The starting design was a nanobody of 120 residues, modelled against a Rid family hydrolase from Streptomyces, or possibly one domain of that protein.

Target sequence: MAADRRRPAGTHAPPVTVRGWDLPACRRGDLAGQVAQALRNAAVGLAGAGASFADVLRLTFYVTQWSPEKIGDFMAGVEAVAEEIGLGIPMPPASLIGVDCLFEPDVLVEVEATAMVD

Starting nanobody: EVQLVESGGGLVQAGGSLRLSCAASGFTISGTSPYWYRQAPGKEREWVAAILRDGSTLYADSVKGRFTISRDNSKNTVYLQMNSLKPEDTAVYYCNVKKYRGLFVPDDYWGQGTQVTVSS

Here is the predicted structure of the unmutated complex.
């Protein structure tokens, strides 16, 4: 069975979703540092799929023990890494969802980035 | 009325030090994450440093090990200690505080800026 490489006009490849989180060994309790590293890891995943943050259509952040007063620390992490990874400020459409925990107990944030690659 | 007033800039020779201050009024900095930015002539404003609510700090790679951000919540003031200054550190330095009224929608507050000039 051979794959057909041609696509009809007006059809796009499925969106690519990458995820990023920080390995927590040296950054426990540091939300801003974990945000920055999660975004760096998402950038690596995007590059592996042939994309960049310029191609991202939406972001979703999952943050443990979220409360609104943490927004400044969260955004400090974003600002610290934005130029390095080519992430525009203001960001693409984004959601932030508070959760009880993520897979590892000391992971404070996970980011999902959905991009359209053409 | 929110105001930020930077001070402490000046002319200094390469290798020298300066300490910048940013005095805030009209709000309390302890619940925020203050920033320092800088803008060289003909260039876009770039982020330099931030101090988080818990006192931990973040730095741009170009200033790590040379600059130290700090704050004194009792004086409602943010500081930037700049050591081992280089000509490329020449810029207007701005204090910035962001207050979020919605997710990812900041009200930005900026000071007037203070000039730092590093001669070779």
């Amino acid at each position: 069975m051979a794959a057909d490489r041609r696509r009809p006009a007006g059809t796009h490849a499925p969106p690519v979703t990458v995820r990023g989180w920080d390995l927590p060994a040296c950054r426990r309790g540091d939300l801003a540092g974990q945000v920055a590293q999660a975004l760096r890891n998402a950038a690596v995943g995007l590059a592996g799929a042939g994309a960049s943050f310029a191609d991202v259509l939406r972001l979703t952040f999952y943050v443990t023990q979220w409360s609104p007063e943490k927004i400044g620390d969260f955004m400090a992490g974003v600002e610290a890494v934005a130029e390095e990874i080519g992430l525009g400020i203001p960001m693409p459409p984004a959601s932030l969802i508070g959760v009880d925990c993520l897979f590892e107990p000391d992971v404070l944030v996970e980011v999902e980035a959905t991009a359209m690659v053409d | 009325e929110v105001q930020l007033v930077e001070s402490g800039g000046g002319l200094v020779q390469a290798g020298g030090s300066l300490r910048l201050s940013c005095a805030a009024s009209g709000f309390t900095i302890s619940g925020t994450s203050p920033y320092w930015y800088r803008q060289a002539p003909g260039k876009e404003r770039e982020w330099v440093a931030a101090i988080l609510r818990d006192g931990s700090t973040l730095y741009a790679d170009s200033v790590k090990g040379r600059f130290t951000i700090s704050r004194d919540n009792s004086k409602n003031t943010v500081y930037l200690q700049m050591n081992s200054l280089k000509p490329e550190d020449t810029a207007v330095y701005y204090c910035n505080v962001k207050k979020y009224r919605g997710l990812f929608v900041p009200d930005d507050y900026w000071g007037q800026g203070t000039q730092v000039t590093v001669s070779s």

Residues are numbered sequentially along each chain, without an antibody numbering scheme. All structures and binding effects described here were inferred by computation, and none was measured.

The nanobody lay along a helical stretch of the target running from about E69 to A80. The binder's S33 in CDR1 and R53 in CDR2 hydrogen-bonded to target D73, while its Y35, Y37 and K98 gathered around target E79. In CDR3, binder Y100, L103 and F104 covered a largely nonpolar patch that included target I71, F74, M75 and L96. Each variant was made from the best design so far, the incumbent, and compared with it.

The first variant was R53→E. This binder arginine lay against target E69 and D73, hydrogen-bonded to the backbone of E69, and formed both a salt bridge and a backbone hydrogen bond with D73. The modelled interface was rated about the same, so the incumbent stayed. Glutamate only grazed the two acids, which suggests that the salt bridge contributed little overall.

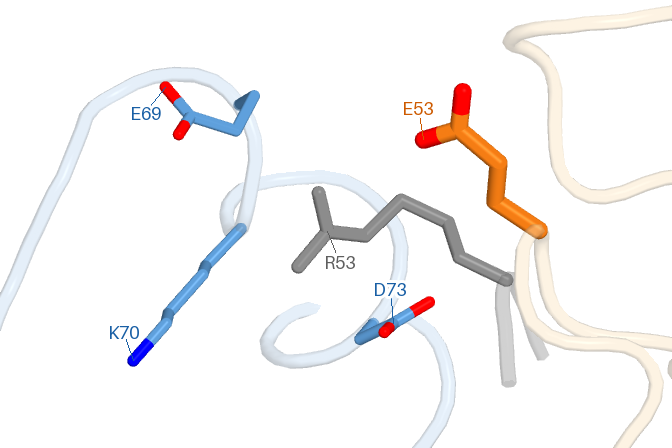
R53→E beside target E69, K70 and D73, with the old side chain in gray, the new one in orange and target residues in blue. Dashes in these pictures mark polar contacts in a single prediction; the text follows the consensus of the predictions, so the two can differ.

S33→R/K98→D changed a binder serine that touched target G72 and hydrogen-bonded to D73, along with a lysine resting on target E79. The pair was predicted to impair binding, and no reliable pose emerged. Arginine may have been too bulky, or aspartate may have been repelled by E79.

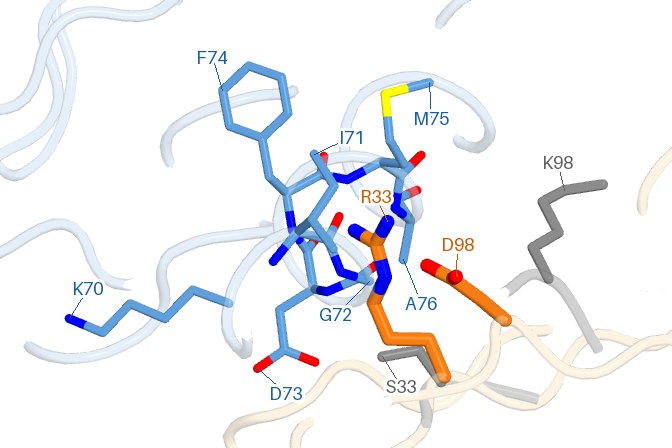
S33→R/K98→D laid onto the earlier design's pose, near target G72, D73, M75 and A76.

S33→D altered the same serine, beside target G72 and D73, on its own. It came out behind in the prediction and could not be placed with confidence. A carboxylate next to D73 would plausibly turn a hydrogen bond into a repulsion.

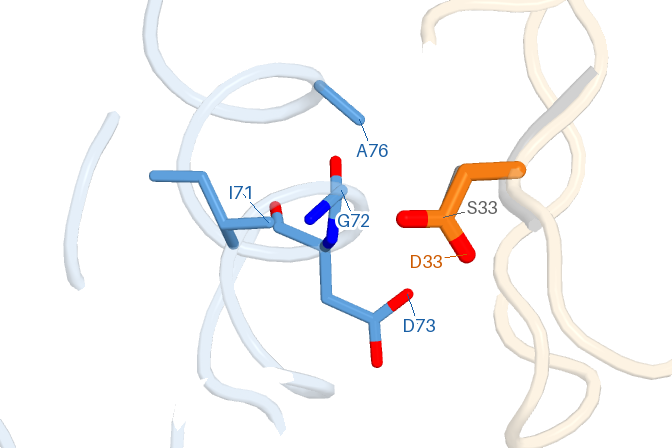
S33→D laid onto the earlier design's pose, near target G72, D73 and A76.

In L52→G/F104→L, the binder's leucine had rested on target A32 and D73, and its phenylalanine on target F61, I71, F74, M75, M91, A94 and L96. The variant was expected to hurt, and its pose was uncertain. Both substitutions removed nonpolar bulk, but their effects could not be separated.

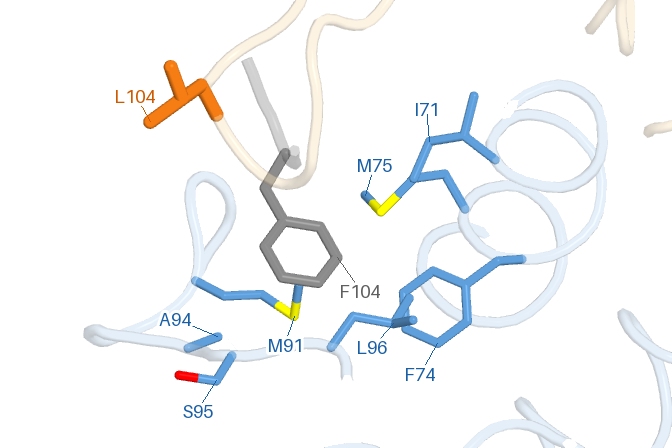
F104→L among target I71, F74, M75, M91 and L96.

L58→Q replaced a CDR2 leucine that lay against target A76. The modelled interface deteriorated, leaving no dependable pose. An alanine methyl group offers an amide no hydrogen-bonding partner, which may have made glutamine a poor neighbor.

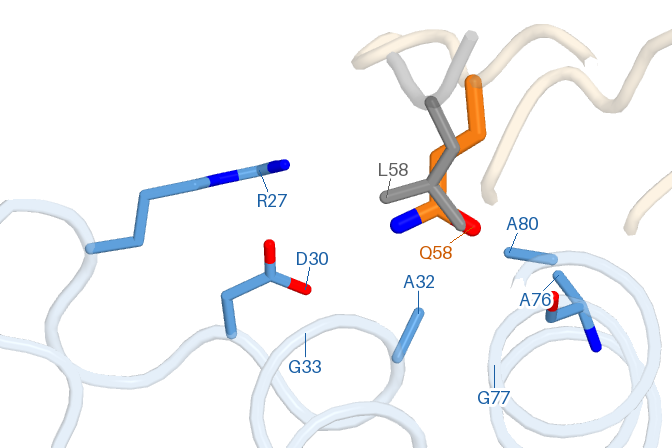
L58→Q near target A32, G33, A76 and A80.

L52→F enlarged the binder side chain that met target A32 and D73. This was predicted to impair binding, with no trustworthy placement. The space may have suited leucine's shape better than a rigid ring.

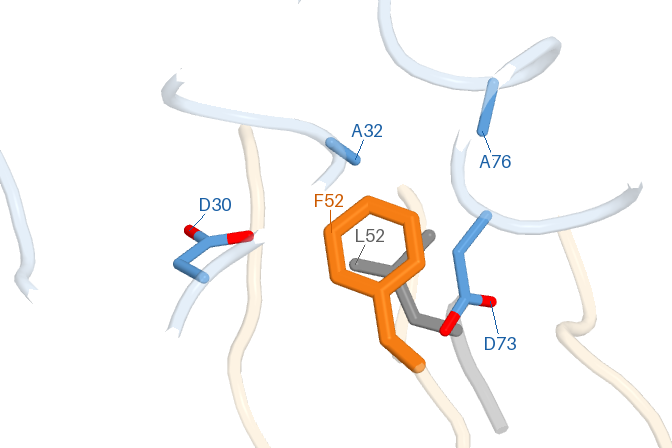
L52→F beside target D30, A32, D73 and A76.

D54→S changed a CDR2 aspartate that had no consistent contact with the target. The variant came out ahead in the prediction and became the incumbent. Serine made no lasting contact either, and binder D61 now approached the like-charged target E84, so the contacts did not explain the gain. Removing a negative charge near an acidic surface is one possible reason.

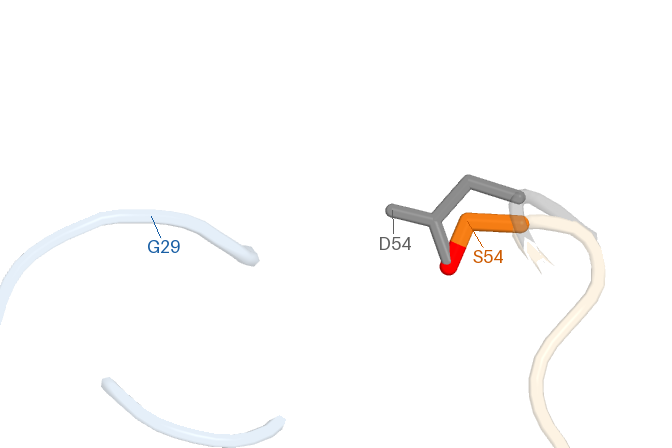
D54→S near target G29.

Y100→D/F104→S replaced two CDR3 aromatics. In the incumbent, the tyrosine covered target I71, G72 and M75, and the phenylalanine covered F74, M75, M91 and A94 through L96. The pair was expected to hurt greatly and gave no credible pose. Losing both rings at once probably left too little to cover the nonpolar patch.

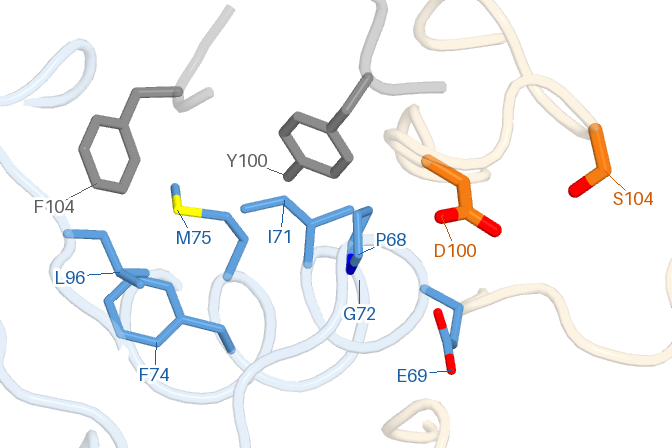
Y100→D/F104→S laid onto the earlier design's pose, near target I71, F74, M75 and L96.

R53→S/L58→T shortened the binder arginine, which hydrogen-bonded to target E69 and D73, and the leucine on target A76. The modelled interface deteriorated sharply, and the pose became unreliable. Since position 53 had tolerated glutamate while position 58 had not tolerated glutamine, the lost leucine was the likelier cause, though neither substitution was isolated.

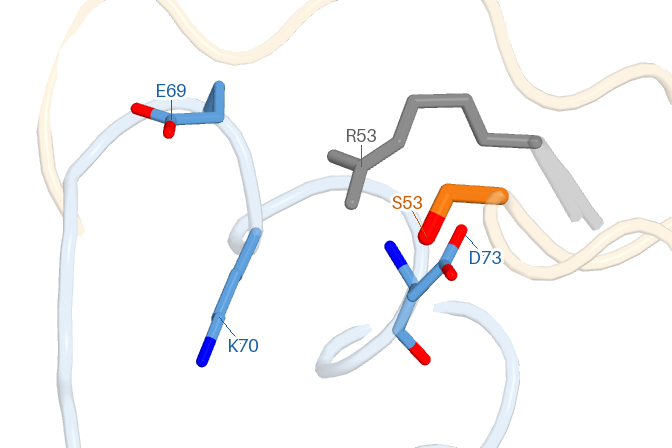
R53→S laid onto the earlier design's pose, near target E69, K70 and D73.

Next came S33→Q/S56→G. Binder S33 by then only brushed target G72 and D73, while S56 hydrogen-bonded to target D30. The pair was predicted to improve binding and was carried forward. Glutamine lay against G72 and hydrogen-bonded to its backbone and to D73, whereas glycine made no persistent contact. Binder S54 gained hydrogen bonds to D73, L58 reached target A32, and binder D61 no longer sat close to target E84. A longer neutral donor and a more flexible CDR2 could each have contributed.

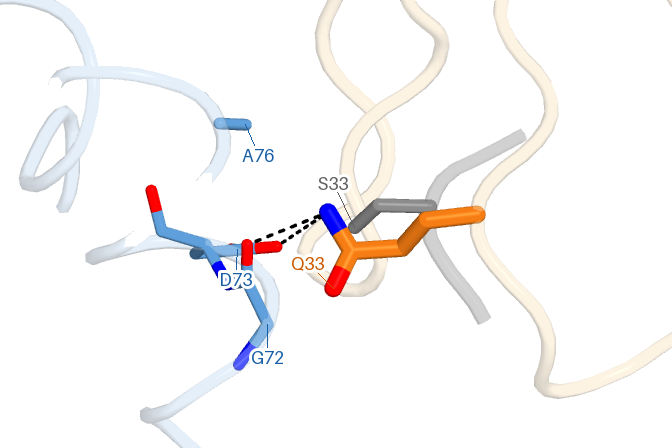
S33→Q beside target G72, D73 and A76.

S54→T added a methyl group to the binder serine that now hydrogen-bonded to target D73 through its side chain and backbone. The modelled interface improved, making this the incumbent. Threonine kept both bonds. Binder Q33 settled against D73 but lost its bond to target G72, and L58 eased away from target A32. With so mixed an exchange the cause was unclear, although a branched side chain may have steadied the loop.

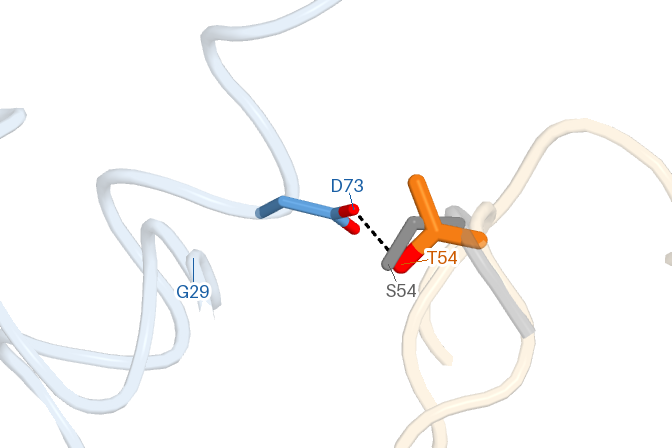
S54→T near target G29 and D73.

Y35→K/F104→D changed binder aromatics in different loops. The tyrosine lay on target A76 and E79 and hydrogen-bonded to the A76 backbone, while the phenylalanine covered target F74, M75, M91 and A94 through L96. The variant came out ahead in the prediction, and both substitutions were kept. Lysine still lay on A76 and E79 and added a salt bridge to E79, while aspartate had no stable target contact. Binder Y100 gained a hydrogen bond to E79 as it left target G72, Q33 reached A76 as L58 withdrew from it, and R53 settled on target E69. Better pairing with E79 may have outweighed the lost ring, but neither substitution was tested alone. The large contact area of F104 had not made it indispensable.

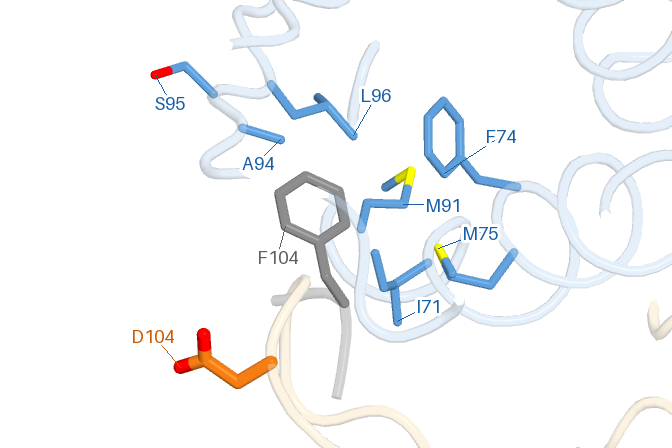
F104→D near target F74, M75, M91, A94 and L96.

T57→S/V105→T altered a binder threonine with no regular target contact and a valine resting on target P90. A large loss of binding was predicted. Serine remained out of contact and the new threonine only skimmed P90, although binder L103 gained target M91. A hydroxyl may have suited the proline ring less well than a methyl group, but position 57 could also have mattered through the shape of CDR2.

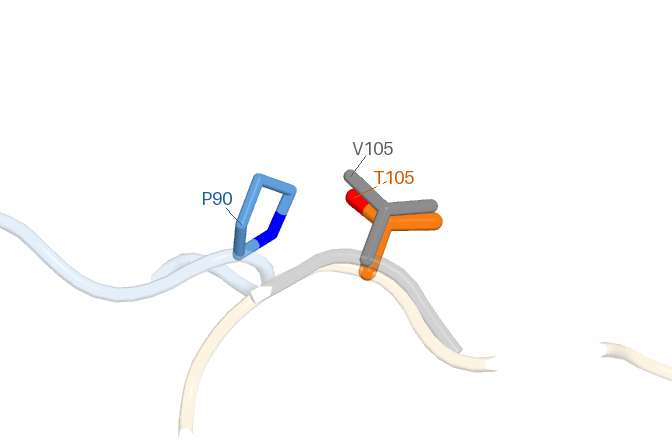
V105→T beside target P90.

L58→A trimmed a binder leucine that now made only glancing contact with target A32, G33, A76, G77 and A80. It came out far behind in the prediction, without a convincing pose. Such light contacts hardly explained the result. Leucine may have shielded these small residues from water or supported the binder's own structure.

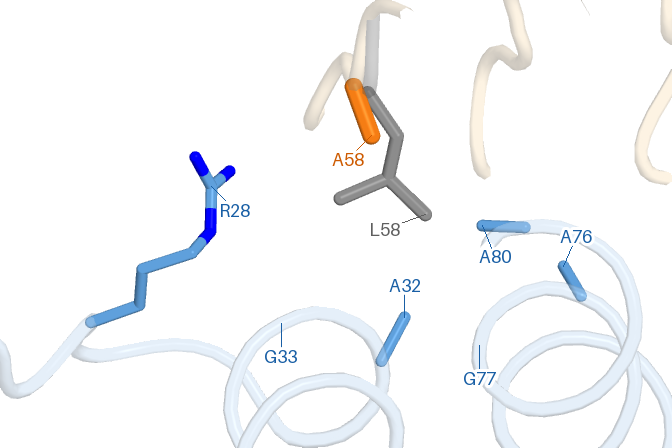
L58→A laid onto the earlier design's pose, near target A32, G33, A76, G77 and A80.

Y100→F removed the hydroxyl from a binder tyrosine that lay on target I71, M75 and E79 and hydrogen-bonded to E79. The modelled interface deteriorated markedly. Phenylalanine kept I71 and M75 and gained target G72, and binder L58 returned to target A76, but contact with E79 was lost. The hydroxyl therefore appeared to be an important link to that acid.

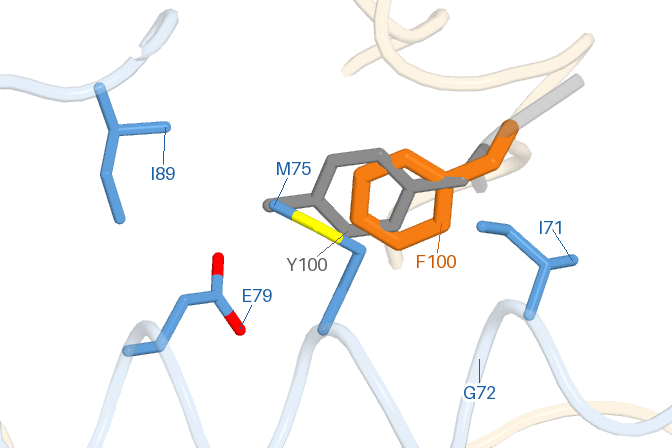
Y100→F among target I71, G72, M75 and E79.

L58→D put a charge in place of the binder leucine that skirted target A32, G33, A76, G77 and A80. This was expected to hurt substantially. Aspartate held no contact of its own, binder Q33 lost target A76, and K35 no longer nestled against A76 and E79. A salt bridge from binder R53 to target D73 and contact between Y100 and target G72 did not compensate. A carboxylate probably suited this nonpolar spot poorly and disturbed its neighbors.

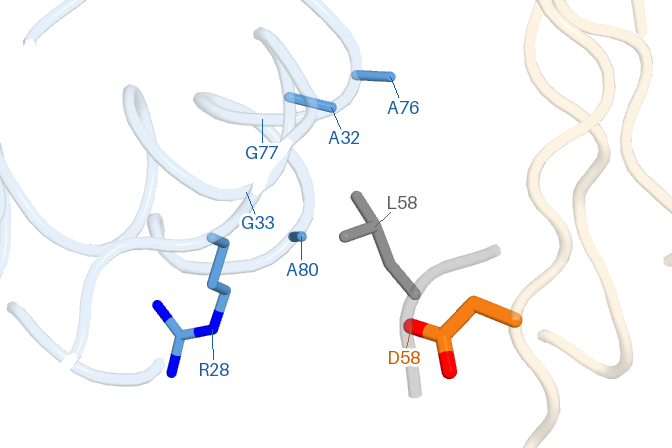
L58→D near target R28, A32, G33, A76 and A80.

L103→H changed the binder leucine seated on target F74, A94, S95 and L96. It was predicted to impair binding severely, and no pose could be trusted. With F104 gone, leucine was the main cover for this part of the patch, and a polar ring was probably a poor replacement.

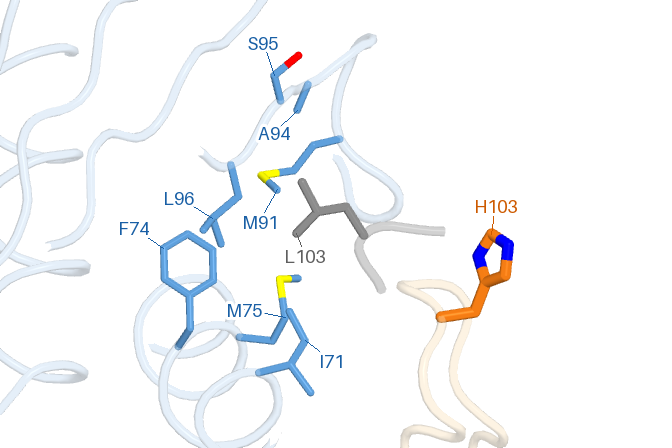
L103→H laid onto the earlier design's pose, near target F74, A94, S95 and L96.

L52→F/L58→F enlarged two binder leucines, the first against target A32 and D73 and the second lightly touching the region around A32 and A76. The pair came out far behind in the prediction, with its placement unresolved. Crowding was a plausible cause, but L52→F had already fared badly alone, so the effect of F58 remained unknown.

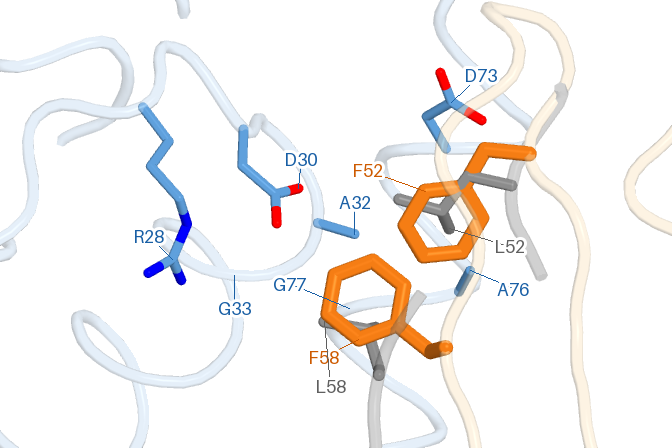
L52→F/L58→F near target A32, G33, D73 and A76.

K98→N/Y100→H replaced two binder partners of target E79: the lysine that formed a salt bridge with it, and the tyrosine that hydrogen-bonded to it while covering I71 and M75. The variant was expected to hurt considerably. Histidine retained the hydrogen bond and the contacts with I71 and M75, but asparagine scarcely reached E79. The pose shifted, and binder T54 lost its backbone bond to target D73. The missing salt bridge or the smaller ring could have been responsible, and a hydrogen bond from position 100 was evidently not enough by itself.

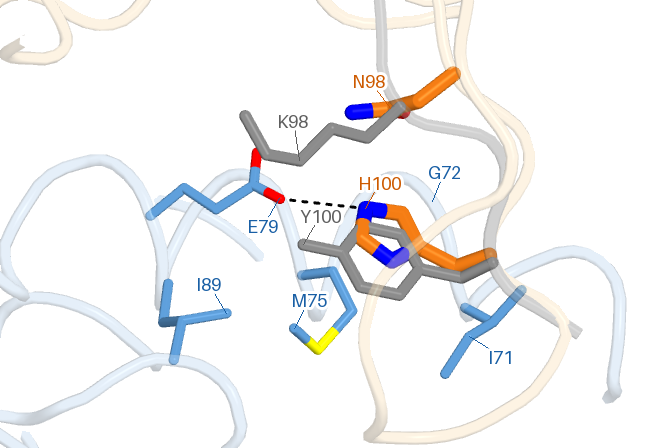
K98→N/Y100→H near target I71, G72, M75 and E79.

The best design overall carried S33→Q/Y35→K/D54→T/S56→G/F104→D. It had a confidently modelled interface and came out far ahead of the starting nanobody in the prediction.

Final nanobody: EVQLVESGGGLVQAGGSLRLSCAASGFTISGTQPKWYRQAPGKEREWVAAILRTGGTLYADSVKGRFTISRDNSKNTVYLQMNSLKPEDTAVYYCNVKKYRGLDVPDDYWGQGTQVTVSS

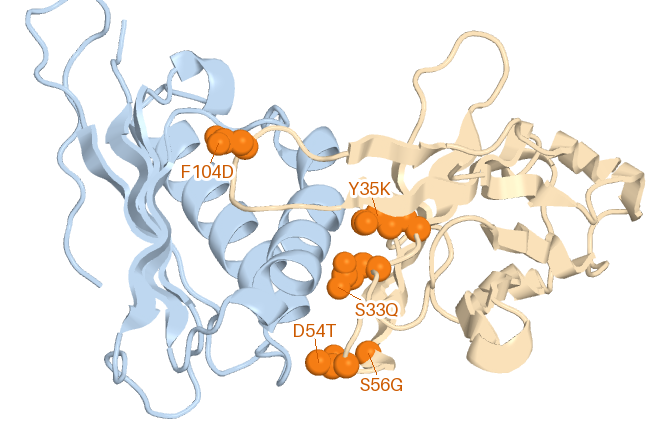
The whole final complex, with the target in pale blue, the binder in pale orange and the side chains that differ from the start as orange spheres.

The predictions favored a binder that engaged two acids on the target helix in different ways. Target D73 was best served by neutral hydrogen-bond donors, glutamine at binder position 33 and threonine at 54, and aspartate was disfavored at both positions. The charge at 53 seemed to matter little. Target E79 was best served by lysines at 35 and 98, together with a tyrosine at 100 that offered its hydroxyl to the acid and its ring to I71 and M75.

Around these polar anchors, the predictions favored aliphatic side chains: leucine at binder position 52 against target A32, leucine at 103 against F74 and L96, and, less certainly, valine at 105 against P90. Leucine at 58 was preferred to every replacement tried despite its light contacts, whereas the ring at 104 could be given up when lysine came in at 35. The changes to avoid were polar groups at 58 or 103, a small residue at 58, a bulky ring at 52, and loss of the side chains that held E79.